Client: The target is papillomavirus protein E6: MEPVYSIPALCRLCRVTIDRLHLPCLFCHNVLSLGDLYSFMFKDLNVVIRGYRLFACCVNCLLISANYEMQQYYQCTANASTVQCLTRKSLLFLYVRCDVCMKPLSATEKFDCLTKNDEMHLVRSIWRGTCRLCRKK

The starting nanobody, numbered sequentially along its chain, is: EVQLVESGGGLVQPGGSLRLSCAASGYTDSPLGFGWYRQAPGKGREFVAAILGSSSTNYADSVKGRFTISRDNSKNTVYLQMNSLRAEDTAVYYCAARLSVDDDTEYWGQGTQVTVSS

Here is the predicted structure of the unmutated complex.
């Protein structure tokens, strides 16, 4: 089992602030900007180890990944109310990522999905909805 | 069980070309991305090229303009077209695949030898 590190855990291990991390992207191999590092951290993603090097994922590659995974790993669509019936759980207790940017939805954002009865998508057995930022678009 | 099998390696003269293939099996869906890496004797494994999704490609500076990565999703296969080969390209070439951005599992092939020599 490979070790799993979050950005905060890596900062503690290395005794550095986030702005001093120089991690290449898993996919494009460009070094992540500070904005990319915050994006990765806030999206609950873990640093990946490849041959003694540490990698994360930049914003652009995350967007490409989210779109590709929707196209290739899509399972079904259901409205938010139906998702609650299918899972027998409130959305508030369900892990949901944004369709577009992969951000985990907050409780407030899950309430938005219920209020509007949004279409949600099941992708790799994880439900996806729309976060507030991506909803404006 | 996911397996990656590289092929297409061999002996080639400087300036020559080779096309590497890496077939992925055991997947139910096409991988999110593929990469090519190489390792010369006594050296660390280095990045060569990557493809994310259908067409987002990136290359190491040492191979830009000479190597081209591509994929055929219908065959779950990634390719590396290597042109204008040089002695320093001599290495074992490995392919890697990743299913998803939030799945930590990466799959690696066993490697294929490329030797560039007169």
């Amino acid at each position: 089992m490979e070790p799993v590190y979050s950005i905060p855990a890596l900062c503690r291990l290395c005794r550095v602030t986030i702005d001093r991390l120089h991690l290449p992207c898993l996919f494009c191999h460009n070094v992540l900007s500070l904005g990319d590092l915050y994006s990765f951290m806030f999206k609950d993603l873990n640093v990946v180890i490849r041959g003694y090097r540490l990698f994360a994922c930049c914003v652009n590659c995350l967007l490409i990944s989210a779109n590709y995974e929707m196209q290739q790993y899509y399972q079904c669509t259901a409205n938010a109310s139906t998702v609650q019936c299918l899972t027998r759980k409130s959305l508030l207790f369900l892990y949901v990522r944004c369709d577009v940017c992969m951000k985990p939805l907050s409780a407030t954002e899950k309430f938005d999905c219920l209020t509007k009865n949004d279409e949600m998508h099941l992708v790799r057995s994880i439900w996806r909805g729309t976060c507030r930022l991506c909803r404006k678009k | 069980e996911v397996q990656l099998v590289e092929s297409g390696g061999g002996l080639v003269q400087p300036g020559g070309s080779l096309r590497l293939s890496c077939a992925a099996s055991g997947y139910t869906d096409s991988p999110l991305g593929f990469g090519w890496y190489r390792q010369a004797p006594g050296k660390g494994r280095e990045f060569v090229a990557a493809i994310l999704g259908s067409s987002s490609t990136n290359y190491a500076d040492s191979v830009k303009g000479r190597f081209t990565i591509s994929r055929d999703n219908s065959k779950n296969t990634v390719y590396l077209q290597m042109n204008s080969l040089r002695a320093e390209d001599t290495a074992v070439y490995y392919c890697a695949a990743r299913l998803s951005v939030d799945d930590d599992t990466e799959y690696w092939g066993q490697g294929t030898q490329v030797t560039v020599s007169s």

Consultant: Every structure and binding effect here is a model's prediction, and none is an experimental finding.

Client: The starting nanobody is our template. Its Pro31 in CDR1 makes a backbone hydrogen bond to target Tyr68, and Asn58 in CDR2 touches target Cys28. Val101 in CDR3 meets the target's Cys57, Leu62 and Ser65, with a backbone bond to Glu69. Say what P31I/N58E/V101N does to the interaction.

Consultant: It loosens the predicted interaction greatly, and no reliable pose emerges. Polar asparagine may suit valine's largely greasy site poorly, but any of the swaps could be responsible.

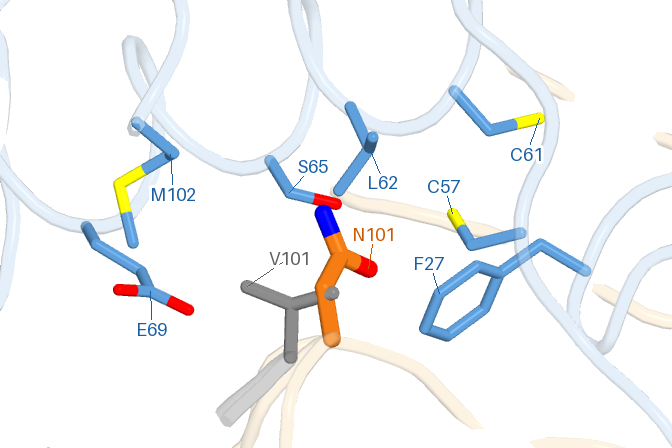
V101N overlaid on the template's pose near target Cys57, Leu62, Ser65 and Glu69, with the old side chain gray, the new one orange and target residues blue. These views use one predicted model apiece and draw its polar contacts as dashes; some don't hold up in repeat predictions, and the text doesn't count them.

Client: In CDR3, Arg98 rests on target Phe27, Asp102 pairs with target Arg97 near the like-charged Glu69, and Thr105 has no lasting contact. Would R98Q/D102E/T105K be a gain or a loss?

Consultant: A predicted gain, so this mutant becomes the template. Gln98 touches target Leu26 and Phe27 and hydrogen-bonds to Arg50. Glu102 keeps the salt bridge, and Lys105's backbone bonds to target Arg50, although binder Tyr37 loses its bond there. Removing a positive charge near Arg50 may help, but the swaps aren't separated.

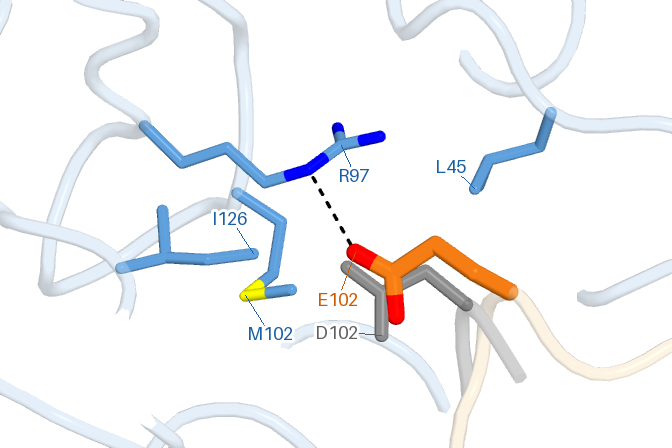
D102E beside target Leu45, Arg97, Met102 and Ile126.

Client: Pro31 now only grazes target Tyr68 and Tyr73, while Gln98 contacts target Leu26, Phe27 and Arg50. Does the P31F/Q98L mutant lose affinity?

Consultant: Yes, predicted affinity falls sharply, with no dependable pose. Leucine's side chain cannot hydrogen-bond to target Arg50, and phenylalanine gives up proline's loop rigidity. Either could matter.

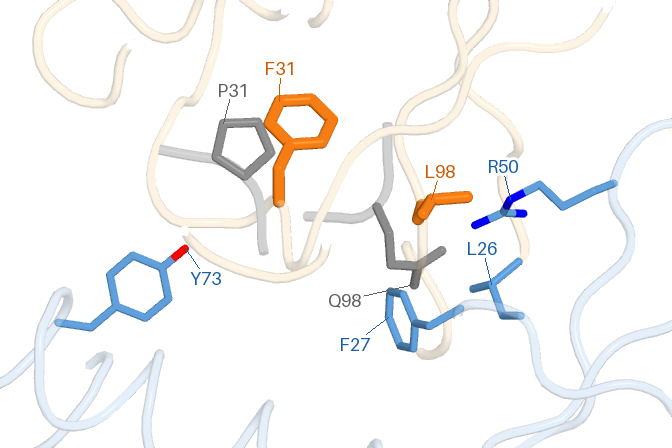
P31F/Q98L overlaid on the template's pose near target Leu26, Phe27, Arg50 and Tyr73.

Client: Ser56 in CDR2 sits against target Ile64. Is S56V a neutral change for binding?

Consultant: No, it's predicted to be highly detrimental. Val56 still touches target Ile64, while binder Val101 loses its packing with target Leu45, and binder Glu106 with Arg50. The local contacts don't explain so large a drop.

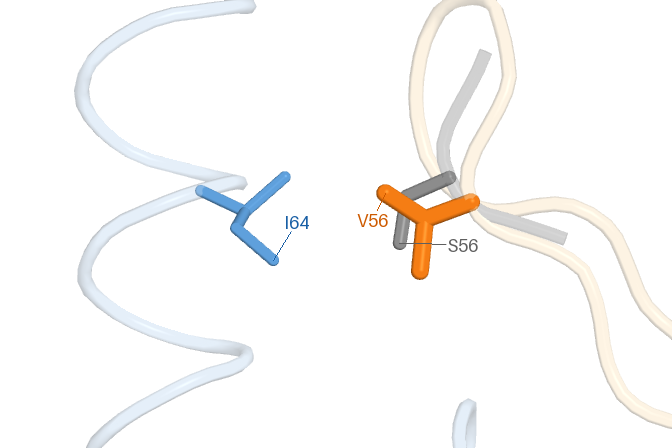
S56V next to target Ile64.

Client: Leu32 in CDR1 lies against target Phe27, Ser65 and Tyr68, and Val101 against target Leu45 and Leu62. Does L32I/V101I strengthen binding?

Consultant: No, predicted binding stays about the same, and the template stands. Ile32 keeps target Phe27 and Tyr68 and trades Ser65 for Glu69 and Tyr73. Ile101 adds target Cys57. Both remain branched and hydrophobic, which probably preserves the fit.

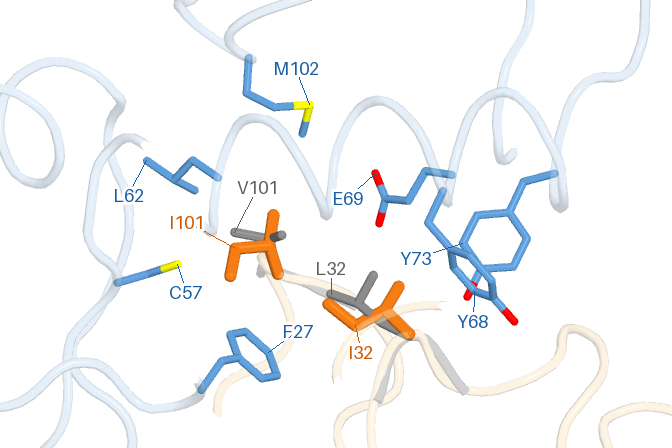
L32I/V101I among target Phe27, Cys57, Leu62, Tyr68, Glu69 and Tyr73.

Client: Besides Leu32 on target Phe27, Ser65 and Tyr68, there is Gly53 in CDR2 brushing Tyr68, and Asn58 on target Cys28. Could you assess whether L32N/G53A/N58Y makes a better or a worse binder?

Consultant: A much worse binder in the prediction, with no trustworthy pose. A polar amide seems a poor substitute for leucine among aromatic rings, though added bulk at the other positions may also hurt.

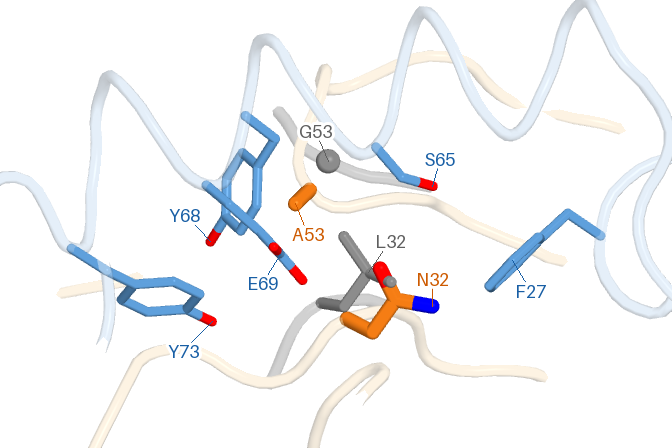
L32N/G53A overlaid on the template's pose near target Phe27, Ser65, Tyr68 and Tyr73.

Client: Leu52 in CDR2 shares target Phe27 with Leu32 and also touches target Cys61 and Ile64. Say what L32M/L52F does to the interaction.

Consultant: It loosens the modelled interaction severely. Met32 keeps leucine's partners and adds target Glu69, and Phe52 keeps its partners too. The contacts give no clear cause, though this shared patch may be sensitive to shape as well as greasiness.

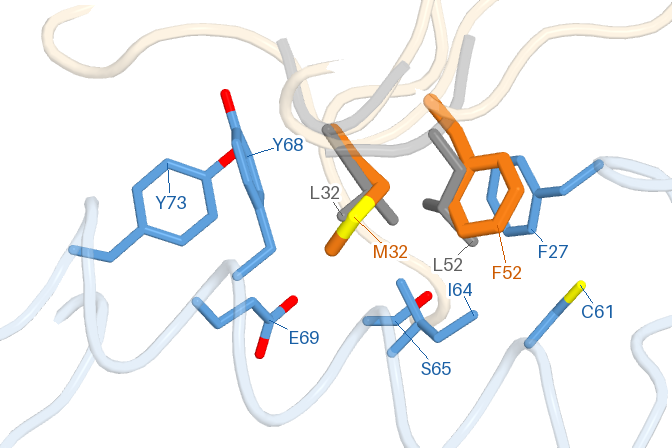
L32M/L52F against target Phe27, Cys61, Ile64, Ser65 and Tyr68.

Client: Gly53 makes only glancing contact with target Tyr68. Would G53L alone be a gain or a loss?

Consultant: A large predicted loss. The nanobody adopts a different pose, with Leu53 against target Tyr5. The original arrangement may have no room for a side chain here, or may need glycine's backbone freedom.

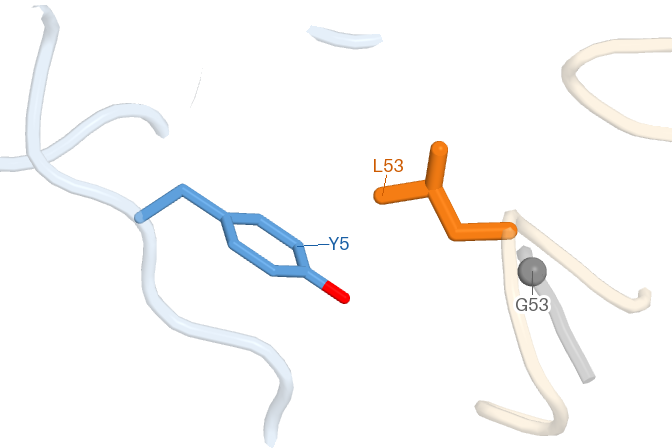
G53L beside target Tyr5, with the template overlaid on the mutant's pose.

Client: Asn58 touches target Cys28. In CDR3, Leu99's backbone bonds to target Arg124, and Ser100 rests against that arginine. Does the N58K/L99F/S100K mutant lose affinity?

Consultant: Yes, a great deal of predicted affinity is lost. Each new residue keeps its predecessor's contact, so the cause is unclear. Lys100 does put a positive charge beside target Arg124, which could be unfavorable.

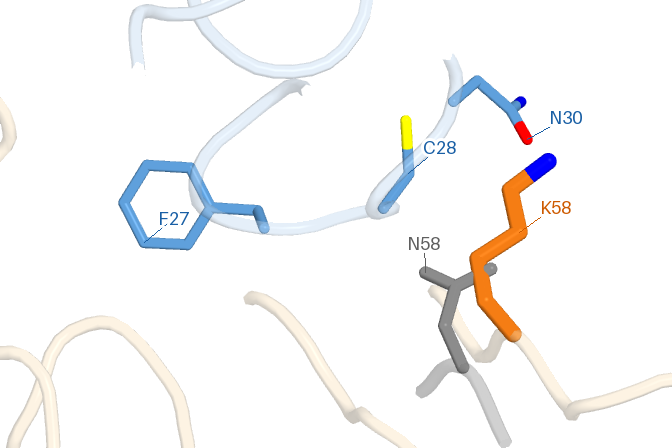
N58K near target Phe27, Cys28 and Asn30.

Client: Asp104 in CDR3 skims target Glu2, Val4, Val48 and Arg50. Is D104T a neutral change?

Consultant: No, it's predicted to be beneficial, and this mutant is the new template. Thr104 settles against target Asn46, and binder Asn58 gains a bond to the backbone of target Cys28. A small, uncharged residue probably suits the nearby valines and Glu2 better than a carboxylate does.

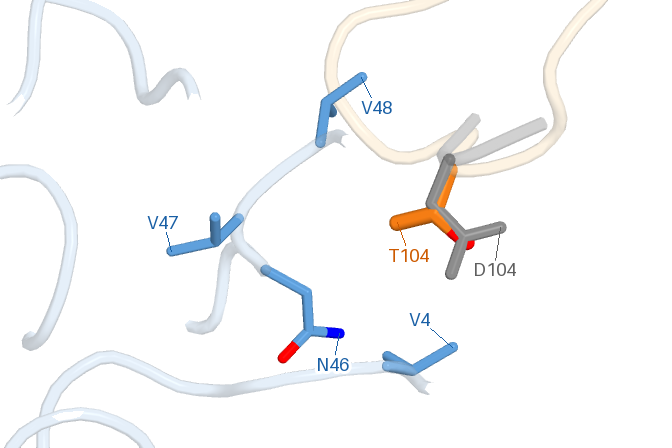
D104T beside target Val4, Asn46, Val47 and Val48.

Client: The binder's Tyr27 in CDR1 has no persistent contact, and Ser100 leans on target Arg124. Does Y27V/S100H strengthen binding?

Consultant: Yes, it strengthens predicted binding, and both swaps enter the template. His100 lies against target Arg124 and hydrogen-bonds to it, while the backbones of Pro31 and Val101 bond to target Tyr68 and Glu69, respectively. Histidine is the likelier contributor, but Val27, still out of contact, could act through loop shape.

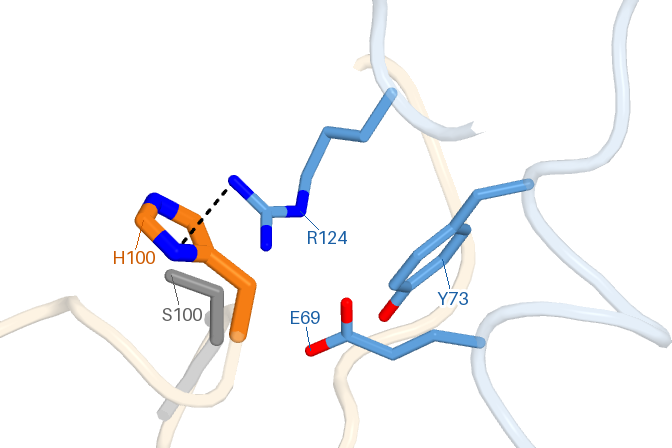
S100H near target Glu69, Tyr73 and Arg124.

Client: Val101 now touches target Leu45, Glu69 and Met102. Glu102 forms salt bridges with target Arg97 and Arg124, and Lys105 just grazes target Arg50. Could you assess whether V101N/E102G/K105R makes a better or a worse binder?

Consultant: A worse binder, as predicted. Asn101 hydrogen-bonds to target Ser65 and stays on Glu69, but leaves Leu45 and Met102. Gly102 has no stable contact, and Arg105's backbone bonds to target Arg50. The new bonds probably don't repay the lost salt bridges and hydrophobic packing.

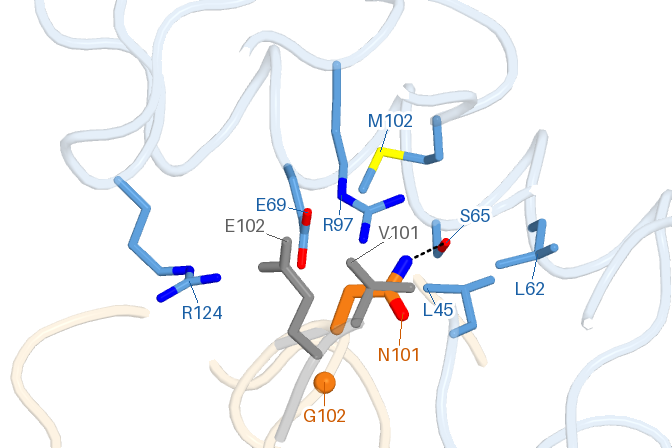
V101N/E102G among target Leu45, Ser65, Glu69, Arg97, Met102 and Arg124.

Client: Leu52 covers target Phe27, Cys61 and Ile64, with Val101 on target Leu45 and Met102, and Glu102 paired with target Arg97 and Arg124. Say what L52D/V101P/E102T does to the interaction.

Consultant: It drastically loosens the predicted interaction, and the pose changes. Asp52 bonds to target Ser106 and Thr108, Pro101 meets target Pro104, and Thr102 meets target Tyr95. Charging a hydrophobic contact, constraining CDR3 and removing the acid could each undermine the original fit.

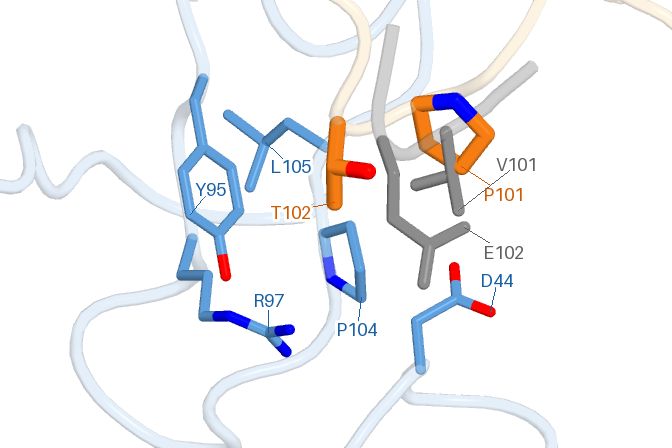
V101P/E102T near target Tyr95, Arg97 and Pro104, with the template overlaid on the mutant's pose.

Client: Gly33 in CDR1 hardly reaches target Phe27, Leu52 sits on that ring and its neighbors, and Thr104 now rests on target Val48. Would G33Y/L52I/T104M be a gain or a loss?

Consultant: A predicted loss. Tyr33 touches target Leu26 and Phe27, Ile52 keeps leucine's partners, and Met104 spans target Asn46 and Val48. However, binder Val101 loses its packing and backbone bond with target Glu69. The extra bulk may nudge CDR3 out of place.

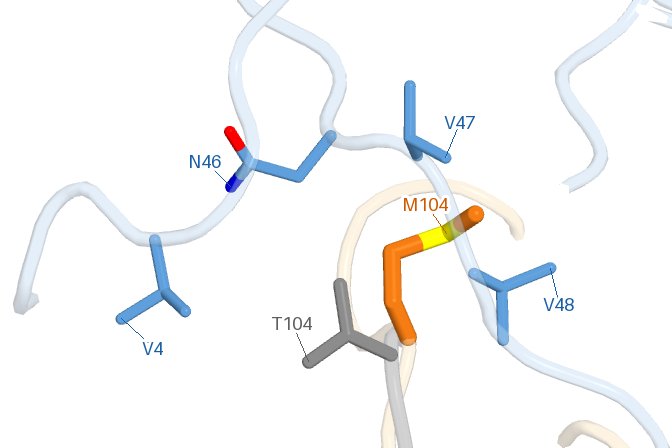
T104M beside target Val4, Asn46, Val47 and Val48.

Client: Leu32 lies on target Phe27, Ser65 and Tyr68, now with a backbone bond to Tyr73, and Ser56 touches target Ile64. Does the L32Y/S56G mutant lose affinity?

Consultant: Yes, predicted affinity drops steeply, and no convincing pose is found. Tyrosine may be too large for leucine's site, but losing serine's side chain could matter too.

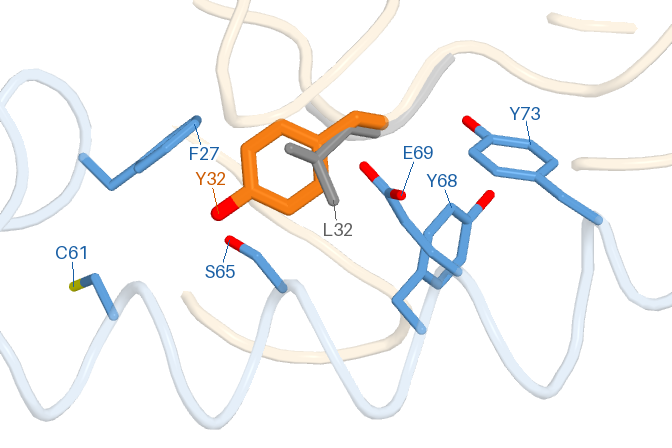
L32Y overlaid on the template's pose near target Phe27, Ser65, Tyr68 and Tyr73.

Client: Pro31's backbone bonds to target Tyr68, Leu32's bonds to target Tyr73, and His100 engages target Arg124. Is P31Q/L32M/H100D a neutral change?

Consultant: No, it's strongly detrimental in the prediction. Gln31 only brushes the target's tyrosines, and Met32 touches target Phe27, Ser65 and Glu69 but neither tyrosine. Asp100 gains a salt bridge to target Arg124 while sitting near the like-charged Glu69. That repulsion and the weakened CDR1 contacts may outweigh the bridge.

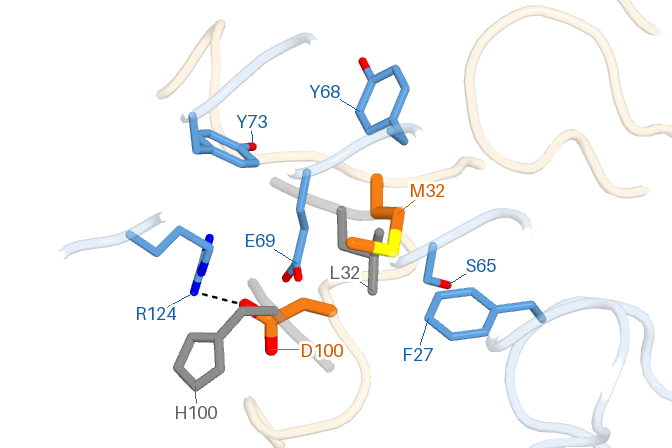
L32M/H100D among target Phe27, Ser65, Tyr68, Glu69, Tyr73 and Arg124.

Client: Next to Leu32's site on target Phe27, Ser65 and Tyr68, Gly33 skims Phe27, and Ser54 in CDR2 skims Tyr68. Does L32F/G33P/S54G strengthen binding?

Consultant: No, predicted binding gets far weaker, without a reliable pose. A bulky ring followed by a rigid proline could distort CDR1, though no swap is isolated.

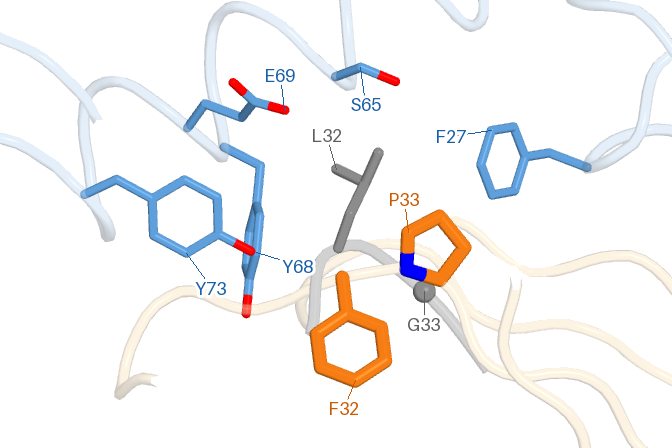
L32F/G33P overlaid on the template's pose near target Phe27, Ser65, Tyr68 and Tyr73.

Client: Which design comes out best?

Consultant: The template carrying Y27V/R98Q/S100H/D102E/D104T/T105K. It is predicted to bind far better than the start, with a confidently modelled interface: EVQLVESGGGLVQPGGSLRLSCAASGVTDSPLGFGWYRQAPGKGREFVAAILGSSSTNYADSVKGRFTISRDNSKNTVYLQMNSLRAEDTAVYYCAAQLHVEDTKEYWGQGTQVTVSS

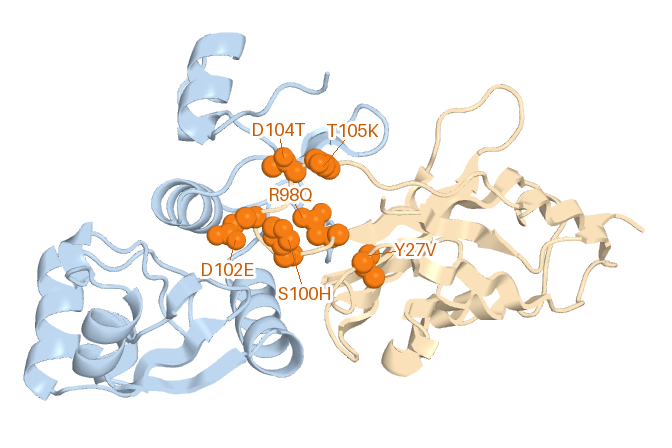
The final complex, with the target pale blue, the binder pale orange and side chains that differ from the start shown as orange spheres.

Client: So what does this target want from a binder?

Consultant: The predictions favor branched hydrophobic side chains on its greasy patches: binder Leu32 and Leu52 around target Phe27, and Val101 by target Leu45 and Met102. Isoleucine at 32 and 101 together is tolerated. The target's Tyr68 and Tyr73 take hydrogen bonds from the CDR1 backbone, and Tyr68 also from framework Arg71 and Asn73.

The target's arginines appear to prefer polar or acidic partners: binder Gln98 and Glu106 at Arg50, His100 at Arg124, and Glu102 between Arg97 and Arg124. At binder position 104, uncharged threonine is favored over aspartate.

The predictions argue most directly against leucine at binder position 53 and valine at 56. With less certainty, since these swaps come in groups, they discourage replacing the binder's Pro31, Gly33 or Asn58, putting aromatic, polar or methionine side chains at 32, charging 52 or 100, and giving up the hydrophobic packing at 101 or the acid at 102.